Substitutions in an antibody Fv against a response regulatory domain

The target was a response regulatory domain-containing protein from Alphaproteobacteria: MGQSKPIGSNTILIVEGEALVRFDMTAFFEERDWRVFEAEDADQAIEVLDQRTDIRVVLIDATVSGRMDGLKLAHYVRERFPPTLLFIVSGQAPVPQEALPQRATFLPKPFDLHRVMRQIEQSPVTP

The starting binder was an antibody Fv, with a heavy chain (HC) and a light chain (LC): VH: QVQLQQSGPRLVRPSQTLSLTCAISGDSLSKIPGGLSWIRQSPSRGLEWLGRTFPFAPGINDYAVSVKSRITVNPDTSRNQFTLQLNSVTPEDTALYYCARHVNVQNAFAIWGQGTLVTVSS VL: QSALTQPASVSGSPGQSITISCTGTSSDVGYYNSVSWYQQHPDKAPKVLLYDVNKRPSGVSSRFSGSKSGNTASLTISGLQAEDQADYHCSSLANPRTIVFGGGTKLTVL

Here is the predicted structure of the unmutated complex.
């Protein structure tokens, strides 16, 4: 109830270092008429985010690198774009709850993209 | 405990550049995941958010429309501080200037510097 | 002129409840659930009272409560005490990247 209202566009940024994994996620959302932006590291993700205000969902692999790691990138997104739906995914050891940004969803790999989509659809959207 | 300590001149002439510094103690600037802001206060306008920088993403800044053409906020990780530069000041820029940190847990400006009263006058 | 409109002053007697309004537009207060309230005593920096419309940080008295309806957020102080005499400020997102404040309200406890 205390969250900012979600951004209403069907636009996602996928931040994933492994090209095949990133391609599979991109295909999933594009088949469902989402606009997809891709980034392989935090530097590319920041470039996309700096140019836009309409990204509704950001999905970040916690292990990506660059000027900052995926967890720091998630905190950057949470603070700079409070309405954004934020998913943090990882195939490595669990991330402590206190290390996650507020209102972020953590998903261990392997995870189901249909579950991600259902959670996005359950988020309030002003028509 | 995290503290913000401000420094800078209290009197600036019109058309000059106002420069203020905010030093951080109790935490490393390079490890702060969020933005660091400057906010000013005057009797006529109340509190006014001016802009912010992100220390881990130098060059990425958000500025209020009212000052966007004149403002620069920069981190300085080597000195554990960040700065405000406001160009071409006028008496309308006379205000009490604060640095502040937005804290995600509280989704609010939870940590503030002590404030610096800056007068712009000839 | 501030982006959000607050009354310049409000007064009340000890024990009473008072409400301070913060009015924006459908693009800020009416759109985002990001309203924060700050208390500021003379010569002190602001202190967070409420965030996300109605949430209190640890250590803030339950006498402070918040609500929002349409484009107007409200801070309510119940059981007014002399120490509540201060300036009160509201803030909201103006868009995903920028923040705006109200003009401030001086509360006098009579």
């Amino acid at each position: 109830m205390g969250q900012s209202k979600p951004i209403g566009s069907n636009t996602i940024l996928i931040v994933e270092g492994e090209a095949l994994v990133r391609f599979d996620m991109t295909a999933f959302f594009e088949e469902r008429d989402w606009r997809v932006f891709e980034a392989e590291d935090a530097d590319q993700a920041i470039e996309v985010l700096d140019q836009r205000t309409d990204i509704r969902v950001v999905l970040i692999d916690a292990t990506v690198s660059g000027r900052m790691d995926g967890l720091k990138l998630a905190h950057y997104v949470r603070e700079r774009f409070p309405p954004t739906l934020l998913f943090i995914v990882s195939g490595q050891a669990p991330v402590p709850q206190e290390a996650l940004p507020q209102r972020a969803t953590f998903l261990p790999k392997p995870f189901d993209l249909h579950r991600v989509m259902r959670q996005i659809e359950q988020s309030p959207v002003t028509p | 405990q995290v503290q913000l300590q401000q420094s800078g001149p209290r009197l600036v002439r019109p058309s000059q550049t106002l420069s203020l510094t905010c030093a951080i103690s109790g935490d490393s600037l390079s490890k702060i995941p969020g933005g660091l802001s400057w906010i000013r206060q005057s009797p006529s306008r109340g509190l006014e958010w001016l802009g912010r920088t992100f220390p881990f993403a130098p060059g990425i800044n958000d500025y209020a429309v009212s000052v966007k053409s004149r403002i620069t906020v920069n981190p300085d990780t080597s000195r554990n501080q960040f700065t405000l530069q406001l160009n071409s000041v006028t008496p309308e820029d006379t205000a009490l200037y604060y640095c502040a940190r937005h804290v995600n847990v509280q989704n609010a400006f939870a940590i503030w510097g002590q404030g610096t009263l800056v007068t712009v006058s000839s | 002129q501030s982006a959000l409109t607050q009354p310049a002053s409000v007064s009340g007697s000890p024990g009473q409840s008072i409400t301070i309004s913060c009015t924006g537009t459908s693009s800020d207060v009416g759109y985002y659930n990001s309203v924060s309230w700050y208390q500021q005593h003379p010569d002190k920096a602001p202190k967070v009272l409420l965030y996300d419309v109605n949430k209190r940080p640890s250590g803030v008295s339950s006498r402070f409560s918040g609500s929002k309806s349409g484009n107007t957020a409200s801070l309510t102080i119940s059981g007014l005490q002399a120490e509540d005499q201060a300036d009160y400020h509201c803030s909201s997102l103006a868009n995903p990247r920028t923040i705006v404040f109200g003009g401030g309200t001086k509360l006098t406890v009579l």

The site centred on a target helix bearing His75, Tyr76, Glu79 and Arg80, which mainly faced the HC. The LC covered the following loop, Phe81 to Pro83, and the target's N-terminal tail. Binder residues are marked HC or LC, and numbering runs sequentially along each chain, not by an antibody scheme. All structures and outcomes here were computed from models of the interface, not measured.

Step 1. HC Q106S shortened a CDR-H3 glutamine that had no consistent contact with the target. Predicted affinity fell sharply, and the Fv could no longer be placed with confidence. The contacts did not explain this, though the glutamine may have supported the loop's shape. The starting design remained the baseline, the best design so far.

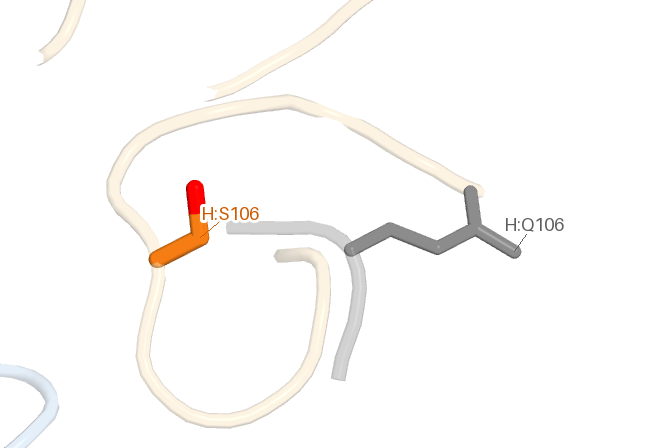
HC Q106S laid onto the earlier pose, with the old side chain gray and the new one orange; target residues, blue in close-ups, were too distant to draw. These views use one predicted model apiece and draw its polar contacts as dashes; the text follows the consensus of the predictions, so the two can differ.

Step 2. LC D52E lengthened a CDR-L2 aspartate that rested against target Gly2. Predicted affinity hardly moved, and the baseline stayed. The glutamate formed a salt bridge with target Arg103, while LC Arg97 lost a hydrogen bond to the backbone of target Leu49, so gains and losses may have cancelled.

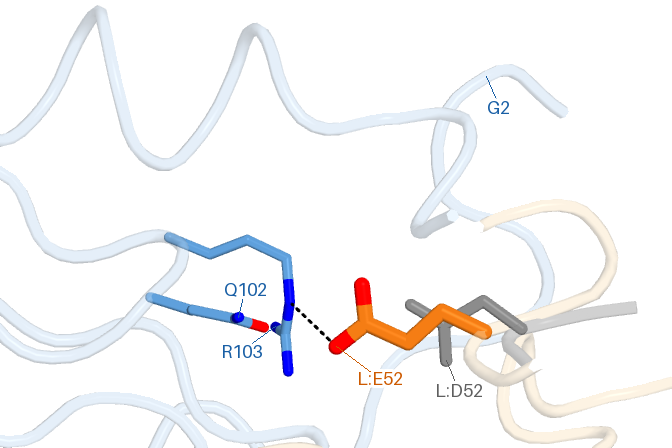
LC D52E with target Gly2, Gln102 and Arg103.

Step 3. HC V105D put an acid in place of a CDR-H3 valine that only grazed target Gln102. The modelled interaction got stronger, and this became the baseline. The aspartate hydrogen-bonded to target His75 and the Gln102 backbone, and lay against Arg78 and Pro101. Nearby, HC His102 and HC Asn107 gained hydrogen bonds to target Glu79. A carboxylate probably suited this polar, partly basic patch because it could accept hydrogen bonds that valine could not.

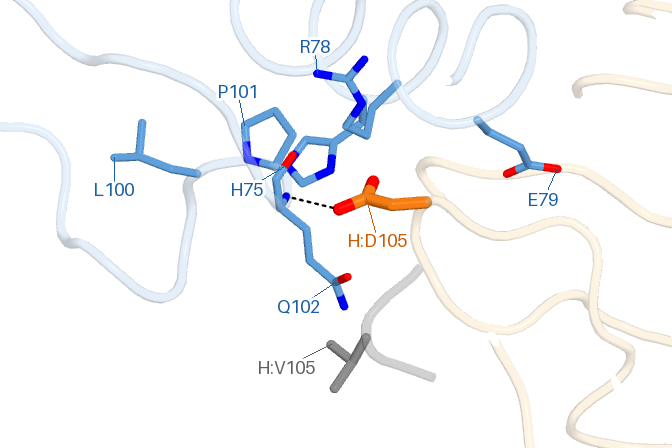
HC V105D, with the old binder laid onto the new pose, beside target His75, Arg78, Pro101 and Gln102.

Step 4. LC N33T replaced a CDR-L1 asparagine that lay along target Gly2, Gln3 and Ser4 and hydrogen-bonded to them. The substitution was expected neither to help nor to hurt, and it was not kept. Threonine made no lasting contact, which suggested that these bonds to a probably flexible tail were worth little.

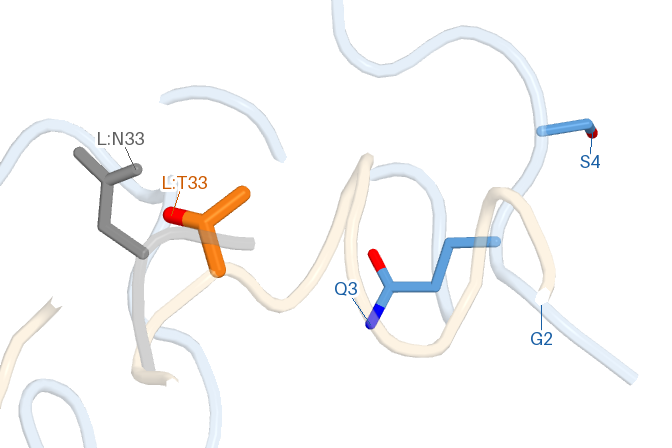
LC N33T with target Gly2, Gln3 and Ser4.

Step 5. HC N107H exchanged the CDR-H3 asparagine that hydrogen-bonded to the backbone of target Glu79. Predicted affinity was lower than the baseline's. Histidine found no steady partner, and HC Ile60 lost its contact with target Tyr76. The bulkier ring probably could not put a hydrogen-bond donor where the small amide had.

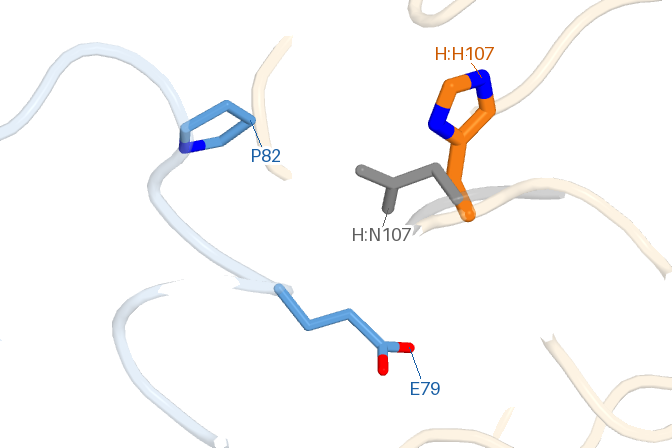
HC N107H with target Glu79 and Pro82.

Step 6. HC D105G removed the side chain that engaged target His75, Arg78, Pro101 and Gln102. This was predicted to diminish binding, so the aspartate stayed. Glycine merely brushed target His75, Arg78 and Glu79. With both valine and glycine behind it, aspartate's advantage seemed to come from its own polar contacts more than from relief of crowding.

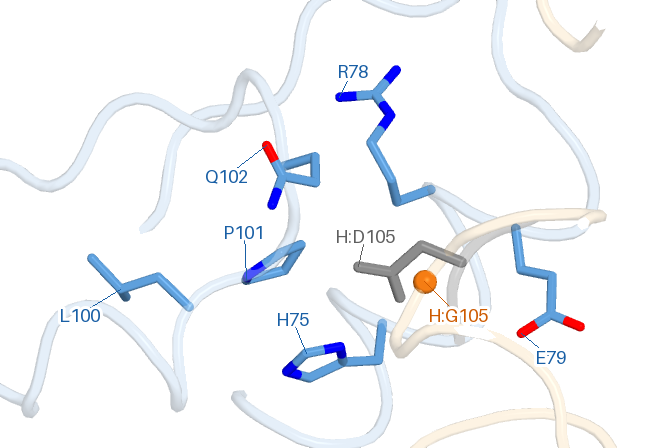
HC D105G with target His75, Arg78, Glu79, Pro101 and Gln102.

Step 7. HC F56N swapped in a small amide for a CDR-H2 phenylalanine that sat against target Met68 and Tyr76. The modelled interaction got much weaker, and no reliable binding arrangement emerged. Methionine and tyrosine are good partners for an aromatic ring, so the substitution probably removed a hydrophobic anchor.

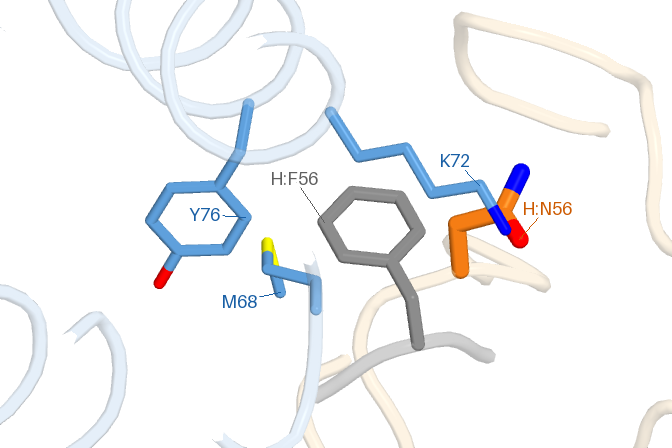
HC F56N with target Met68, Lys72 and Tyr76.

Step 8. HC P33V and LC R97G came together. The CDR-H1 proline leaned on target His75, and the CDR-L3 arginine lay near another positive charge, target Arg80. The pair was predicted to boost binding, and both entered the baseline. Valine kept the His75 contact, while glycine had no regular partner. Relief of charge repulsion was a plausible cause, as was a change in either loop's flexibility, but neither substitution was tested alone.

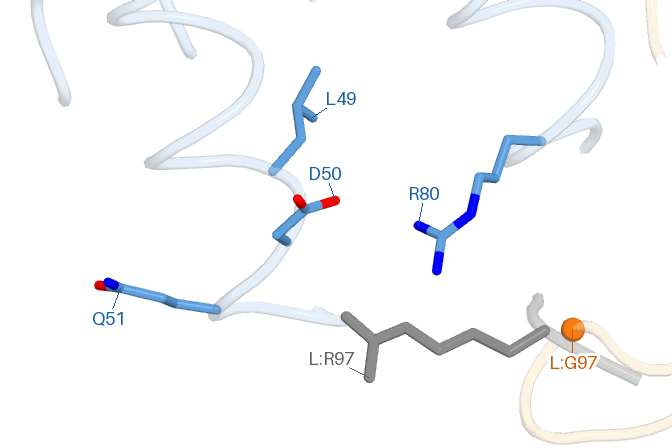
LC R97G with target Leu49, Asp50, Gln51 and Arg80.

Step 9. HC F54L put leucine where a CDR-H2 phenylalanine spanned target Tyr76, Glu79 and Arg80. Predicted affinity fell. Leucine reached only Tyr76, and HC Asp105 lost its bond to the backbone of target Gln102. Hydrophobicity alone was apparently not enough, and the broad, flat ring seemed to cover this helix face better.

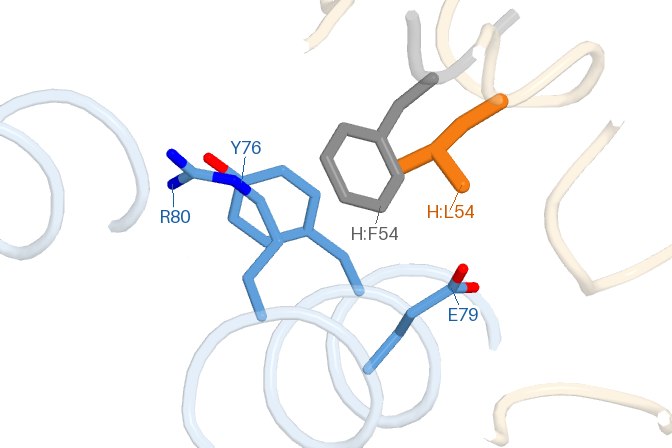
HC F54L with target Tyr76, Glu79 and Arg80.

Step 10. HC S30D added a negative charge in CDR-H1, where serine just skimmed target Lys72. The modelled interaction was about as strong as before, leaving the baseline in place. Aspartate also stayed at the fringe of Lys72, probably too loosely paired to benefit from the opposite charge. Elsewhere, target Glu79 lost a salt bridge with HC Arg52 but gained a hydrogen bond from the HC Asp105 backbone.

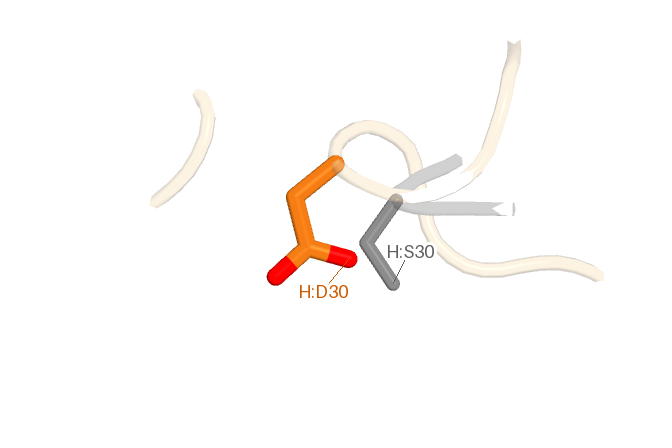
HC S30D, with no target residue near enough to draw.

Step 11. HC F56K replaced the phenylalanine on target Met68 and Tyr76 with lysine. Predicted affinity was far lower, and the Fv's placement became uncertain. Like asparagine, lysine presumably could not stand in for the ring on this nonpolar patch, and its charge may also have been unwelcome near target Lys72.

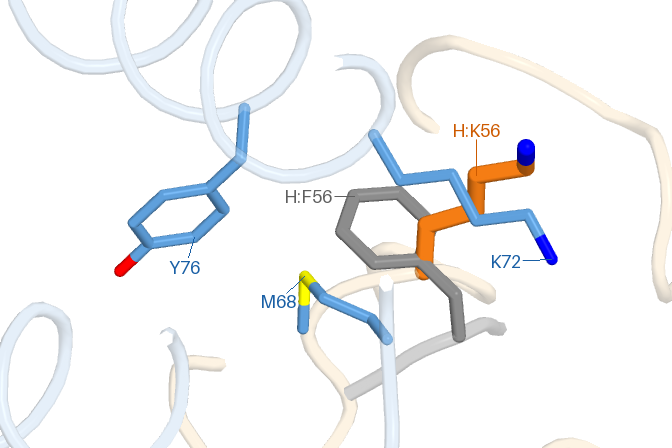
HC F56K laid onto the earlier pose, with target Met68, Lys72 and Tyr76.

Step 12. HC Q106P changed a glutamine that, in the current baseline, hydrogen-bonded to target Gln102. The substitution was expected to hurt badly. Proline made no consistent contact, HC His102 lost its bond to target Glu79, and HC Asp105 lost its bond to target His75 and its contact with Arg78. Serine had also fared poorly before the Gln102 bond was present, so the glutamine's likelier role was to maintain the conformation of CDR-H3.

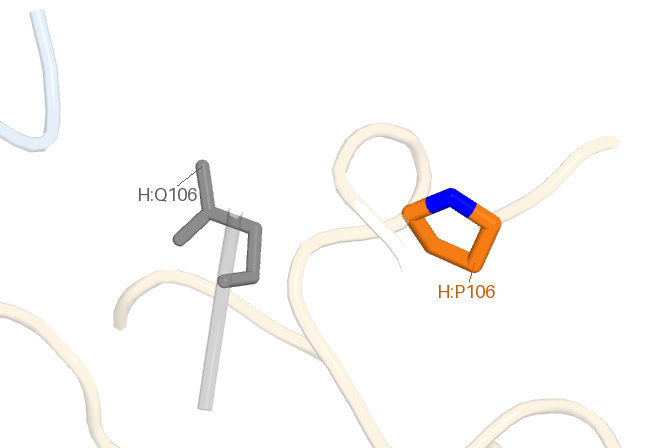
HC Q106P, with the old binder laid onto the new pose and no target residue near enough to draw.

Step 13. HC H102Y enlarged the CDR-H3 histidine that hydrogen-bonded to target Glu79. Predicted affinity fell steeply. Tyrosine still touched Glu79 but made no hydrogen bond, and HC Asp105 lost its bond to target His75 along with its contacts on Arg78 and Pro101. The larger ring probably pushed the loop out of position.

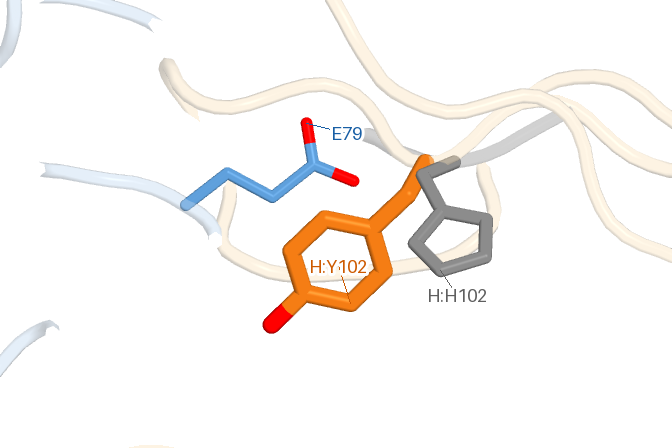
HC H102Y with target Glu79.

Step 14. LC N95S trimmed a CDR-L3 asparagine that had no stable contact with the target. Predicted affinity rose, and the variant became the baseline. Serine did not engage the target either, but neighbouring LC Pro96 now settled against target Arg80 and Phe81. The benefit was probably indirect, with the smaller residue letting the loop sit closer.

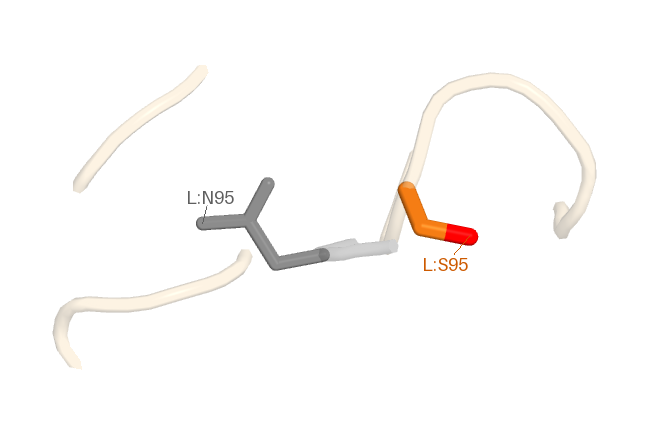
LC N95S, with no target residue near enough to draw.

Step 15. LC Y31L replaced a CDR-L1 tyrosine that lay against target Lys5 and Pro83 and shared a backbone hydrogen bond with Lys5. The modelled interaction got weaker, so the tyrosine stayed. Leucine preserved the backbone bond but lost the packing, and LC Pro96 came away from target Arg80 and Phe81. The ring may have helped seat the LC by bridging the target's tail and loop.

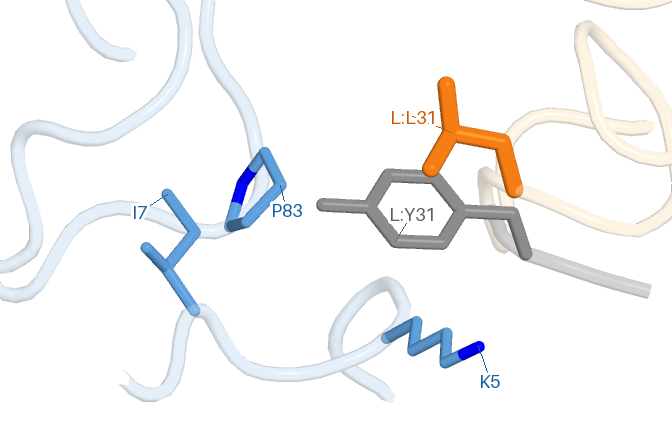
LC Y31L with target Lys5, Ile7 and Pro83.

The best design overall came from step 14. It carried HC P33V, HC V105D, LC N95S and LC R97G, and its predicted affinity was far higher than the starting design's, with a confidently modelled interface.

Its sequence was: VH: QVQLQQSGPRLVRPSQTLSLTCAISGDSLSKIVGGLSWIRQSPSRGLEWLGRTFPFAPGINDYAVSVKSRITVNPDTSRNQFTLQLNSVTPEDTALYYCARHVNDQNAFAIWGQGTLVTVSS VL: QSALTQPASVSGSPGQSITISCTGTSSDVGYYNSVSWYQQHPDKAPKVLLYDVNKRPSGVSSRFSGSKSGNTASLTISGLQAEDQADYHCSSLASPGTIVFGGGTKLTVL

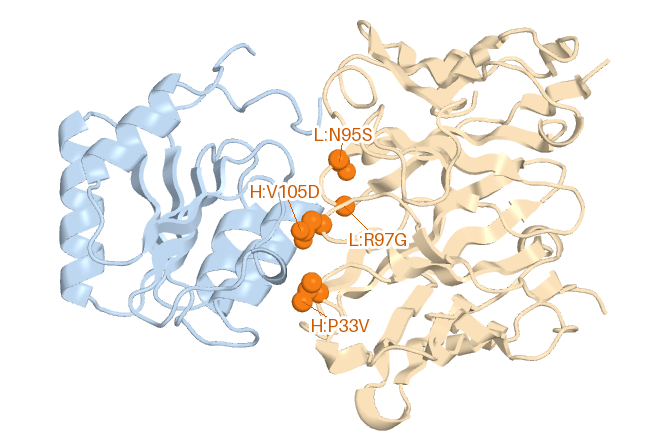
The whole final complex, with the target pale blue, the binder pale orange and the side chains that differ from the start as orange spheres.

Against this target, the predictions favored aromatic rings at HC 54 and HC 56, covering target Tyr76 and its surroundings, and tyrosine at LC 31, against target Lys5 and Pro83. In CDR-H3 they favored closely fitted polar side chains: HC Asp105 for the patch around target His75 and Arg78, HC His102 and HC Asn107 for target Glu79, and HC Gln106, probably for loop shape. In CDR-L3 they preferred a small serine at LC 95, and glycine at LC 97 when paired with valine at HC 33.

The models argued against trading those rings for aliphatic or polar side chains, enlarging the residues that bond to target Glu79, or putting serine or proline at HC 106. A positive charge at LC 97, near target Arg80, may also be best avoided. Changing polar contacts at the rim of the site made little predicted difference.